Mutations in a minibinder against a SAM-dependent methyltransferase

The target is a SAM-dependent methyltransferase from a Flavobacteriales bacterium, possibly a single domain of the protein.

Target sequence: MNTLIHFSQYICYYLTARNKHGIHSPFVFQLLTEVIQTKRFYYNRSEKHSALTSRLLSHFKPKSIVEIGNYNLSEKSMIYHQNFQNIKEDLIDFIYIQKATPETLNKALKYMHNDSVLMLNNIHQTKEEWKFLQNHSKLNVSINLFYIGLIFLREQQEEQHFTIRF

Starting binder sequence: DDDEFDEEFDRLFAAPEELREDFEEGADEVHERTKGMSPEDARAEARKKAVAFLRAHADKLGDPALFDLLVRAVKGQ

Co-folded model of the target and the binder:
């Protein structure tokens, strides 16, 4: 039964999802064409999501990362945290959350600057948390890739919410 | 597990590449039809298109009871 709900959600997502056509935000258009969409074939979803994460890191080149609920992003050249405790930095460049909760989202928002990347996994399972972010007055750009969501402040940009074919 | 879902999806839809082309055509059509609509109205149009998509590919599902359940789940989105 949950599998049928999952399929129905995916079908509806895909039919409402856009490609690069009609995207008028230069920021989002560049992100879509250079990072999100690729012609490379992937055997499974985990490989596809890991490759996206790598492309995001290569594109944004963050110097600081908080990774919640996973342990894949640690590198010697970056400041790396596995939780929000004892963070000495005022703000964080890249925040990854495997499965959002109200608590982890509220903490993440405190550490975001205008160019921070908030990357959420499993947003198809955390729809109320995703809605909270989309309705948040300080978060002007959201990109819904069905399983993965990207959130940016981008205070200079009009509030825009995208569902993108991935 | 996510891998199990992807495998089951591929089994239920015997030709994923053909479905992808039809999904993309359908998404373009929904986008054109929903320009200027409220988000609520756009979602309603997408649901209608999703039902039409399922009916056009019902032969790939193989089980009438599964098809009916999936159509009802889509309408609830």
């Amino acid at each position: 039964m949950n599998t049928l709900i999952h399929f129905s959600q995916y079908i509806c997502y895909y039919l409402t999802a856009r490609n690069k056509h009609g995207i008028h935000s230069p920021f989002v258009f560049q992100l879509l064409t250079e990072v999100i969409q690729t012609k490379r074939f992937y055997y499974n979803r985990s490989e596809k999501h890991s490759a996206l994460t790598s492309r995001l890191l290569s594109h944004f080149k963050p110097k600081s990362i908080v990774e919640i609920g996973n342990y894949n992003l640690s590198e010697k050249s970056m400041i790396y945290h596995q939780n929000f405790q004892n963070i000495k930095e005022d703000l964080i460049d890249f925040i990854y959350i495997q499965k959002a909760t109200p608590e982890t989202l509220n903490k993440a928002l405190k550490y975001m600057h205008n160019d921070s990347v908030l990357m959420l996994n499993n947003i198809h399972q955390t729809k109320e948390e995703w809605k909270f972010l989309q309705n948040h007055s300080k978060l002007n750009v959201s990109i819904n890739l069905f399983y993965i969501g990207l959130i940016f402040l981008r205070e200079q940009q009009e509030e825009q919410h995208f569902t993108i074919r991935f | 597990d996510d891998d199990e879902f992807d495998e089951e999806f591929d089994r239920l839809f015997a030709a994923p590449e053909e479905l992808r082309e039809d999904f993309e055509e359908g998404a373009d059509e929904v986008h054109e039809r929903t320009k200027g609509m409220s988000p609520e109205d756009a979602r309603a149009e997408a649901r209608k298109k999703a039902v039409a998509f399922l009916r056009a590919h019902a032969d790939k599902l193989g089980d009438p009871a599964l098809f009916d359940l999936l159509v009802r789940a889509v309408k609830g989105q």

All structures and binding outcomes here are computed, and none are measured.

The first mutant, A73T, places a hydroxyl-bearing side chain in helix 4 of the binder. The contacts of A73 are unknown, since the starting design has no reliably modelled position on the target. The A73T variant probably binds less strongly. It is not placed reliably either, so no contact explains the difference, and the starting design remains the running best.

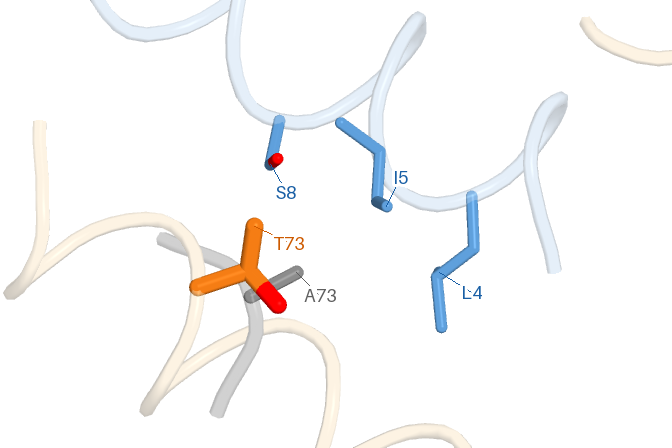
Binder mutation A73T beside target L4, I5 and S8, with the old side chain in gray, the new one in orange and target residues in blue. In every panel, a dashed line is a polar contact in that particular model; some don't hold up in repeat predictions, and the text doesn't count them.

E4I/A42I puts isoleucine into binder helices 1 and 3, again at positions whose earlier contacts cannot be assigned. The predicted bond with the target is stronger than in the running best, and both mutations are kept. The binder now takes a defined position, in which I42 grazes target T16 and I4 makes no consistent contact. Such sparse contacts do not explain the gain, and neither mutation can be credited alone.

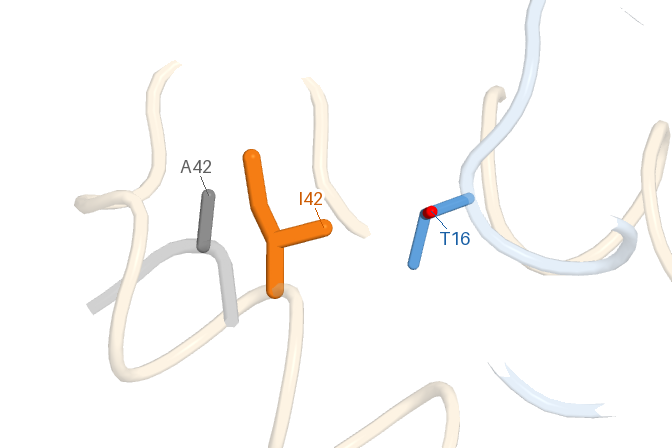
Binder mutation A42I with target T16.

R47M removes a positive charge from binder helix 3, where R47 only brushes target C12. Modelling suggests much poorer binding, and the mutation is dropped. The binder no longer settles reliably on the target. The faint contact with C12 does not account for so large a loss, although the arginine may help to hold the binder's own helices together.

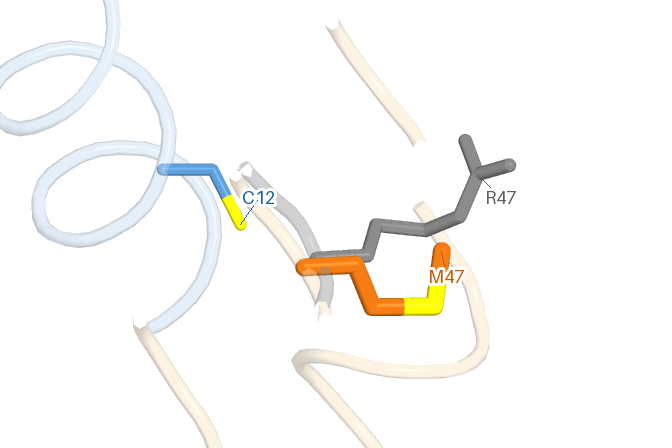
Binder mutation R47M with target C12.

F23L changes a residue of binder helix 2 that rests against target I11 and Y14. The predicted interaction benefits greatly, and this mutant becomes the running best. L23 lies against target Y14 and L15, while binder A27 gains contact with target R165 and binder F53 with target I11. Leucine stays hydrophobic but is smaller than the rigid phenyl ring, which may let helices 2 and 3 sit closer to the target helix.

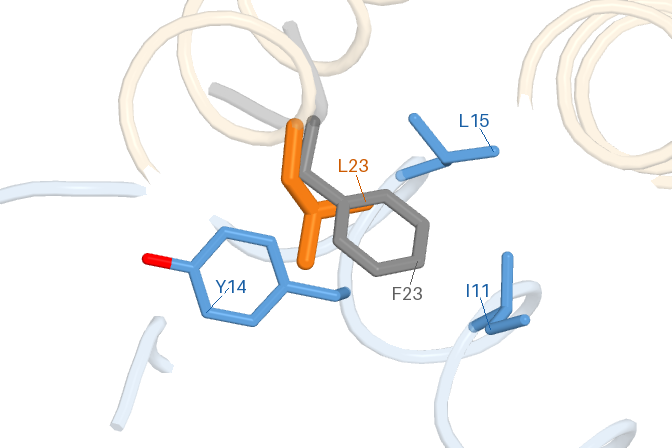
Binder mutation F23L with target I11, Y14 and L15.

E8L replaces a glutamate in binder helix 1 that has no consistent target contact. Binding rises in the model, and L8 is carried forward. The leucine packs against target F7, and binder D2 gains hydrogen bonds to target H6, H124 and Q125. Binder R20 no longer lies near the like-charged target K48, though binder F9 loses contact with target F7 and binder L54 with target I11. A nonpolar side chain likely covers the F7 ring better than a carboxylate does, and may seat helix 1 so that D2 reaches its partners.

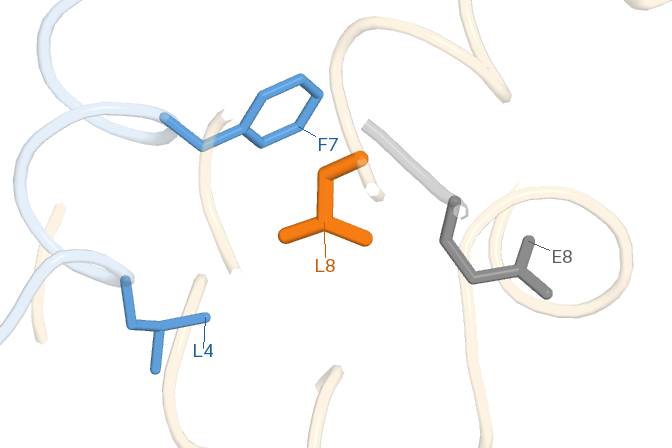
Binder mutation E8L with target L4 and F7.

F5D/D22E alters binder helices 1 and 2. F5 nestles among target H6, F7, Y10, R45, H124 and F146, whereas D22 makes no lasting contact. Predicted affinity is compromised, and neither mutation is kept. D5 forms a salt bridge with target R45 and a hydrogen bond to target Y147, and binder D10 bonds to the R45 backbone. However, binder D2 loses its bonds to target H6 and H124, and binder I4 leaves target L4. E22 remains off the interface. The likely cause is that polar bonds cannot replace a ring in this largely aromatic pocket, though F5D is not tested alone.

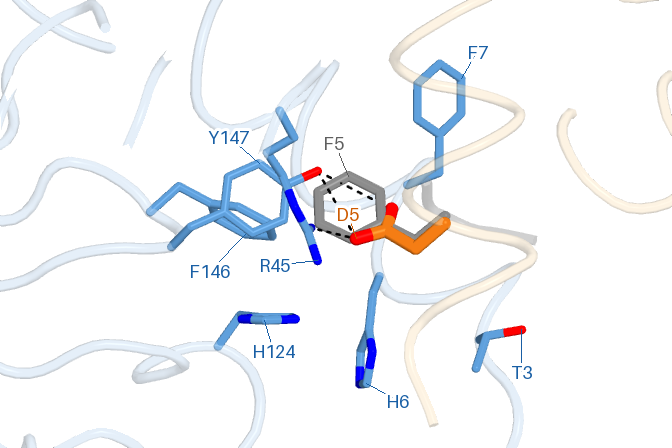
Binder mutation F5D with target T3, H6, F7, R45, H124, F146 and Y147.

L61F enlarges a residue of binder helix 3 that lightly touches target F7. The variant probably binds about as strongly, and the running best is unchanged. F61 packs more fully on F7 and binder L70 reaches target S8, but binder V74 loses target C12 and binder Q77 loses its hydrogen bond to the S8 backbone. The gains and losses appear to cancel.

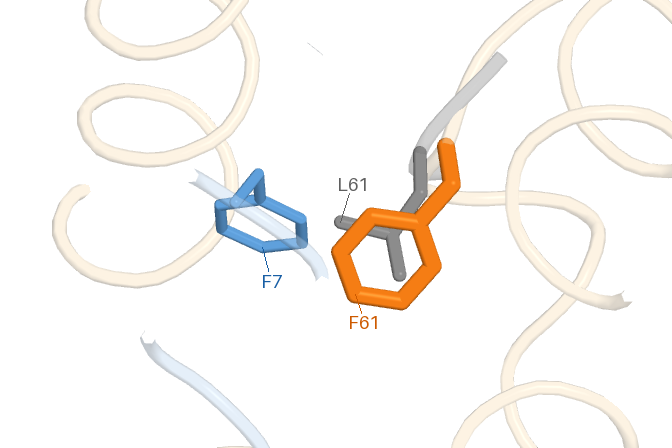
Binder mutation L61F with target F7.

R33K exchanges one basic residue for another in binder helix 2, where R33 has no regular contact with the target. The modelled bond is about as strong as in the running best, so R33 stays. K33 also remains clear of the target, and binder Q77 loses its bond to the backbone of target S8. A charge-preserving change away from the interface plausibly matters little.

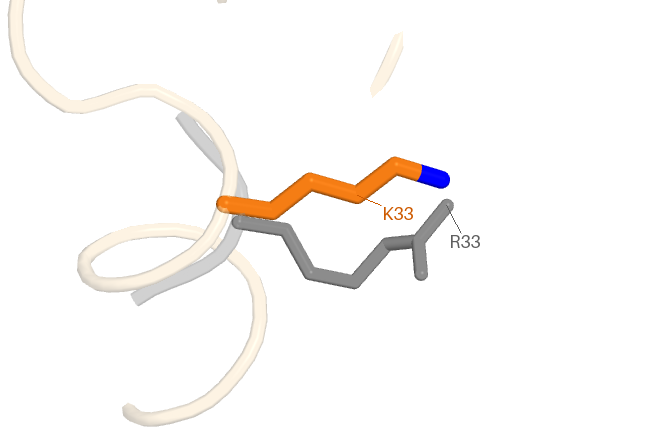
Binder mutation R33K, with no target residue near enough to be drawn.

L54R introduces a charge into binder helix 3, at a leucine that just reaches target F7. The prediction suggests far poorer binding, and the mutation is discarded. The complex no longer has a dependable arrangement, so no new contacts can be assigned. A long, charged side chain may be incompatible with the nonpolar surroundings of F7, or may disturb the binder's core.

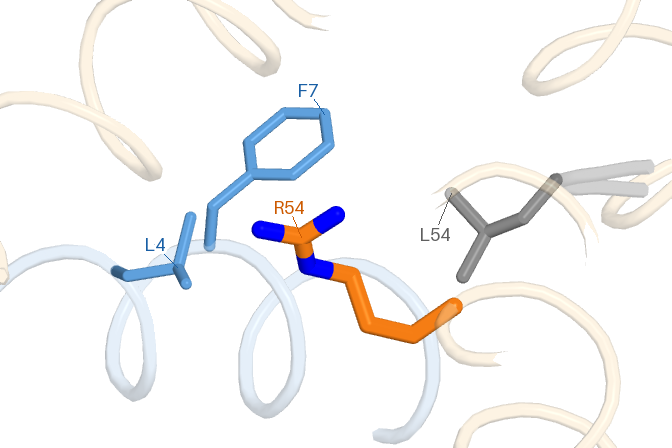
Binder mutation L54R with target L4 and F7, the mutant overlaid on the earlier design's pose.

P16L/L69R changes a binder loop proline with no stable target contact and a helix 4 leucine that lies against target L4. The predicted interaction is essentially unaffected, and the pair is not adopted. The binder shifts on the target, with L16 meeting target F7 and Y10 and R69 still resting on L4. Binder F9 gains target T3 and binder F13 gains target N44 and R45, while binder D2 loses its bonds to target H6, R45 and H124. The new packing seems to offset the lost polar bonds, but the effects of the two mutations cannot be separated.

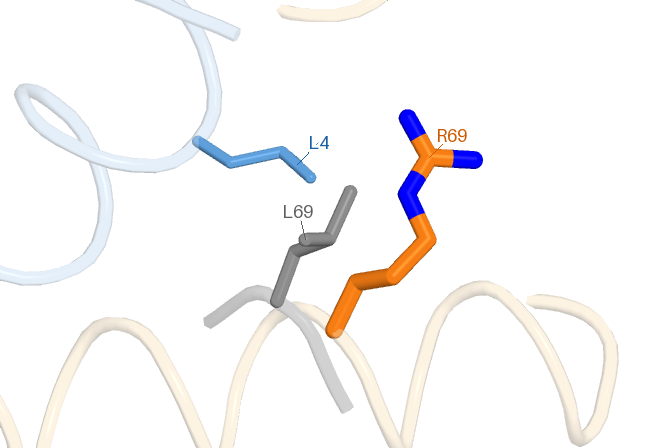
Binder mutation L69R with target L4.

L61F/L66V revisits binder L61, which grazes target F7, and shortens L66, which packs on target L4 from helix 4. Modelled binding holds about steady, and both leucines stay. F61 again lies against F7, while V66 only just reaches L4. Since L61F alone is also neutral, the reduced contact at position 66 appears to cost little.

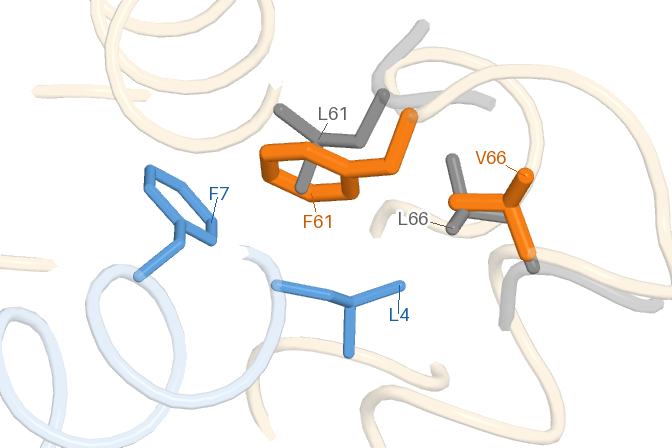
Binder mutations L66V and L61F with target L4 and F7.

L8E/H31Q returns glutamate to the binder position that covers target F7 and replaces a helix 2 histidine in faint contact with target R18. Predicted affinity is reduced, and the mutant is set aside. Q31 packs against R18 and hydrogen-bonds to target R165. E8 makes no lasting contact, binder F9 returns to F7, and binder D2 loses its bonds to target H6, H124 and Q125. This largely reverses the changes seen with E8L alone, which points to L8E as the cause and leaves the value of Q31 uncertain.

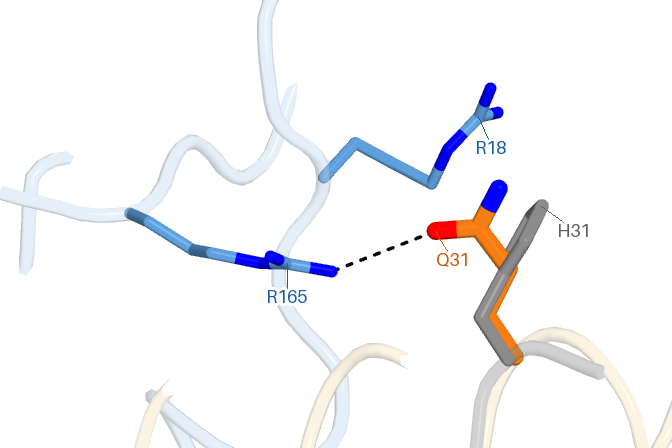
Binder mutation H31Q with target R18 and R165.

I42H makes a residue of binder helix 3 more polar, where the isoleucine skims target T16. The variant probably binds about as well, and I42 is retained. H42 sits more fully against T16 and binder A46 gains target L15, while binder V30 loses L15 and binder Q77 loses its bond to the backbone of target S8. This peripheral position appears to accept either side chain.

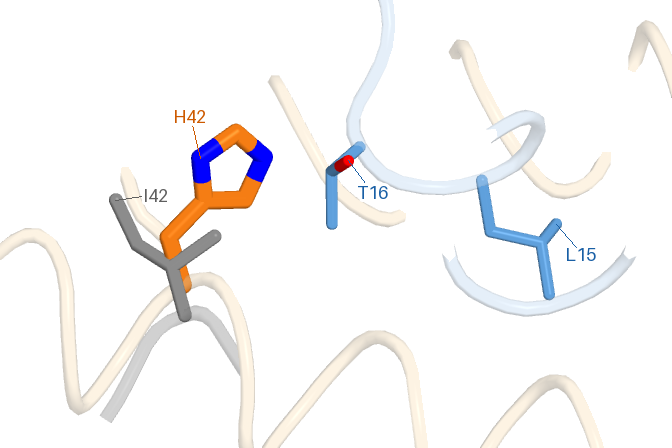
Binder mutation I42H with target L15 and T16.

D1E lengthens the binder's N-terminal residue, which is in marginal contact with target T3. The predicted bond is about as strong as in the running best, and the mutation is not kept. E1 touches T3 just as lightly, so an extra methylene with the same charge seems to add nothing.

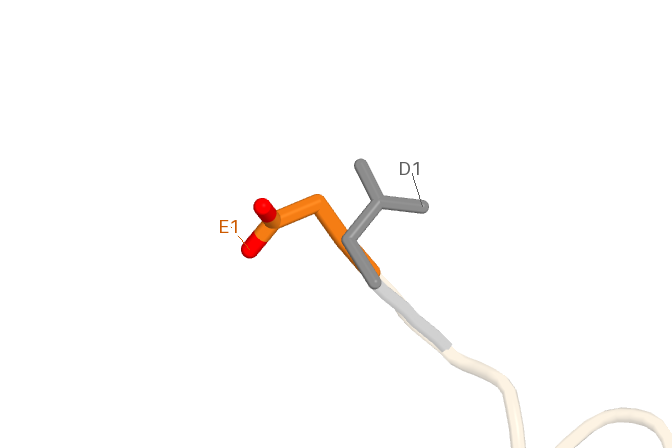
Binder mutation D1E, with no target residue near enough to be drawn.

F13S removes an aromatic ring from binder helix 1, where it packs against target Y10. The model suggests much poorer binding, and F13 stays. S13 only grazes target F41, binder D2 loses its hydrogen bonds to target H6 and H124, and binder I4 leaves target L4. Serine is likely too small and polar to cover Y10, and losses at the far end of helix 1 suggest that the ring helps position the whole helix.

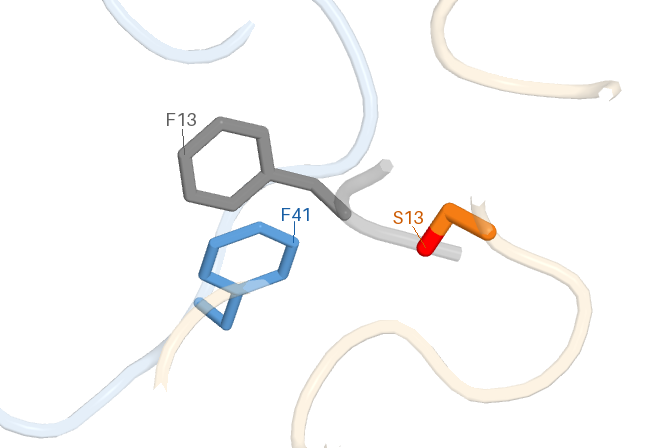
Binder mutation F13S with target F41, the earlier binder overlaid on the mutant's pose.

The best design overall is E4I/E8L/F23L/A42I. It has a confidently modelled interface and is predicted to bind far better than the starting design.

Final binder sequence: DDDIFDELFDRLFAAPEELREDLEEGADEVHERTKGMSPEDIRAEARKKAVAFLRAHADKLGDPALFDLLVRAVKGQ

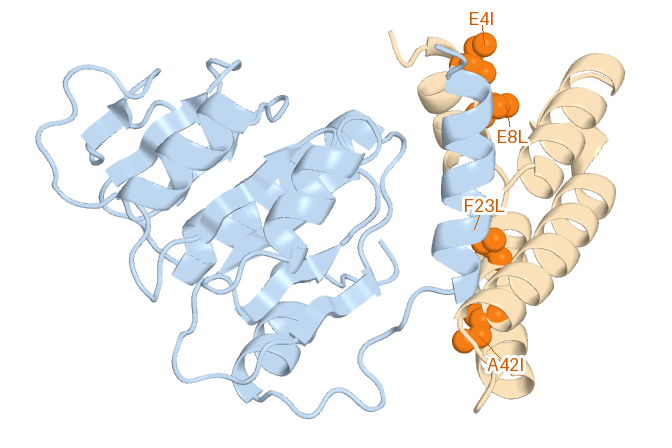
The whole final complex, with the target in pale blue, the binder in pale orange and side chains that differ from the start as orange spheres.

The predictions favor a binder that covers the nonpolar face of the target's N-terminal helix, from L4 through F7, Y10 and I11 to Y14 and L15. On binder helix 1, they favor a ring at position 13 against target Y10, leucine at 8 against target F7, and probably a ring at 5 in the pocket bounded by target H6, F7, Y10 and F146. On helix 2, leucine suits position 23 better than phenylalanine. Acidic binder residues line this patch in the model, with D2 bonding to target H6, H124 and Q125, D2 and D6 pairing with target R45, and E24 and D28 with target R165, although none of these is mutated directly.

Binder positions 1, 33, 42, 61 and 66 tolerate the substitutions tried, as do 16 and 69 together, and added contact there brings no clear predicted gain. The changes to avoid are glutamate at 8, serine at 13, arginine at 54, and probably aspartate at 5 and threonine at 73. Binder R47 is also best left in place, even though it hardly touches the target.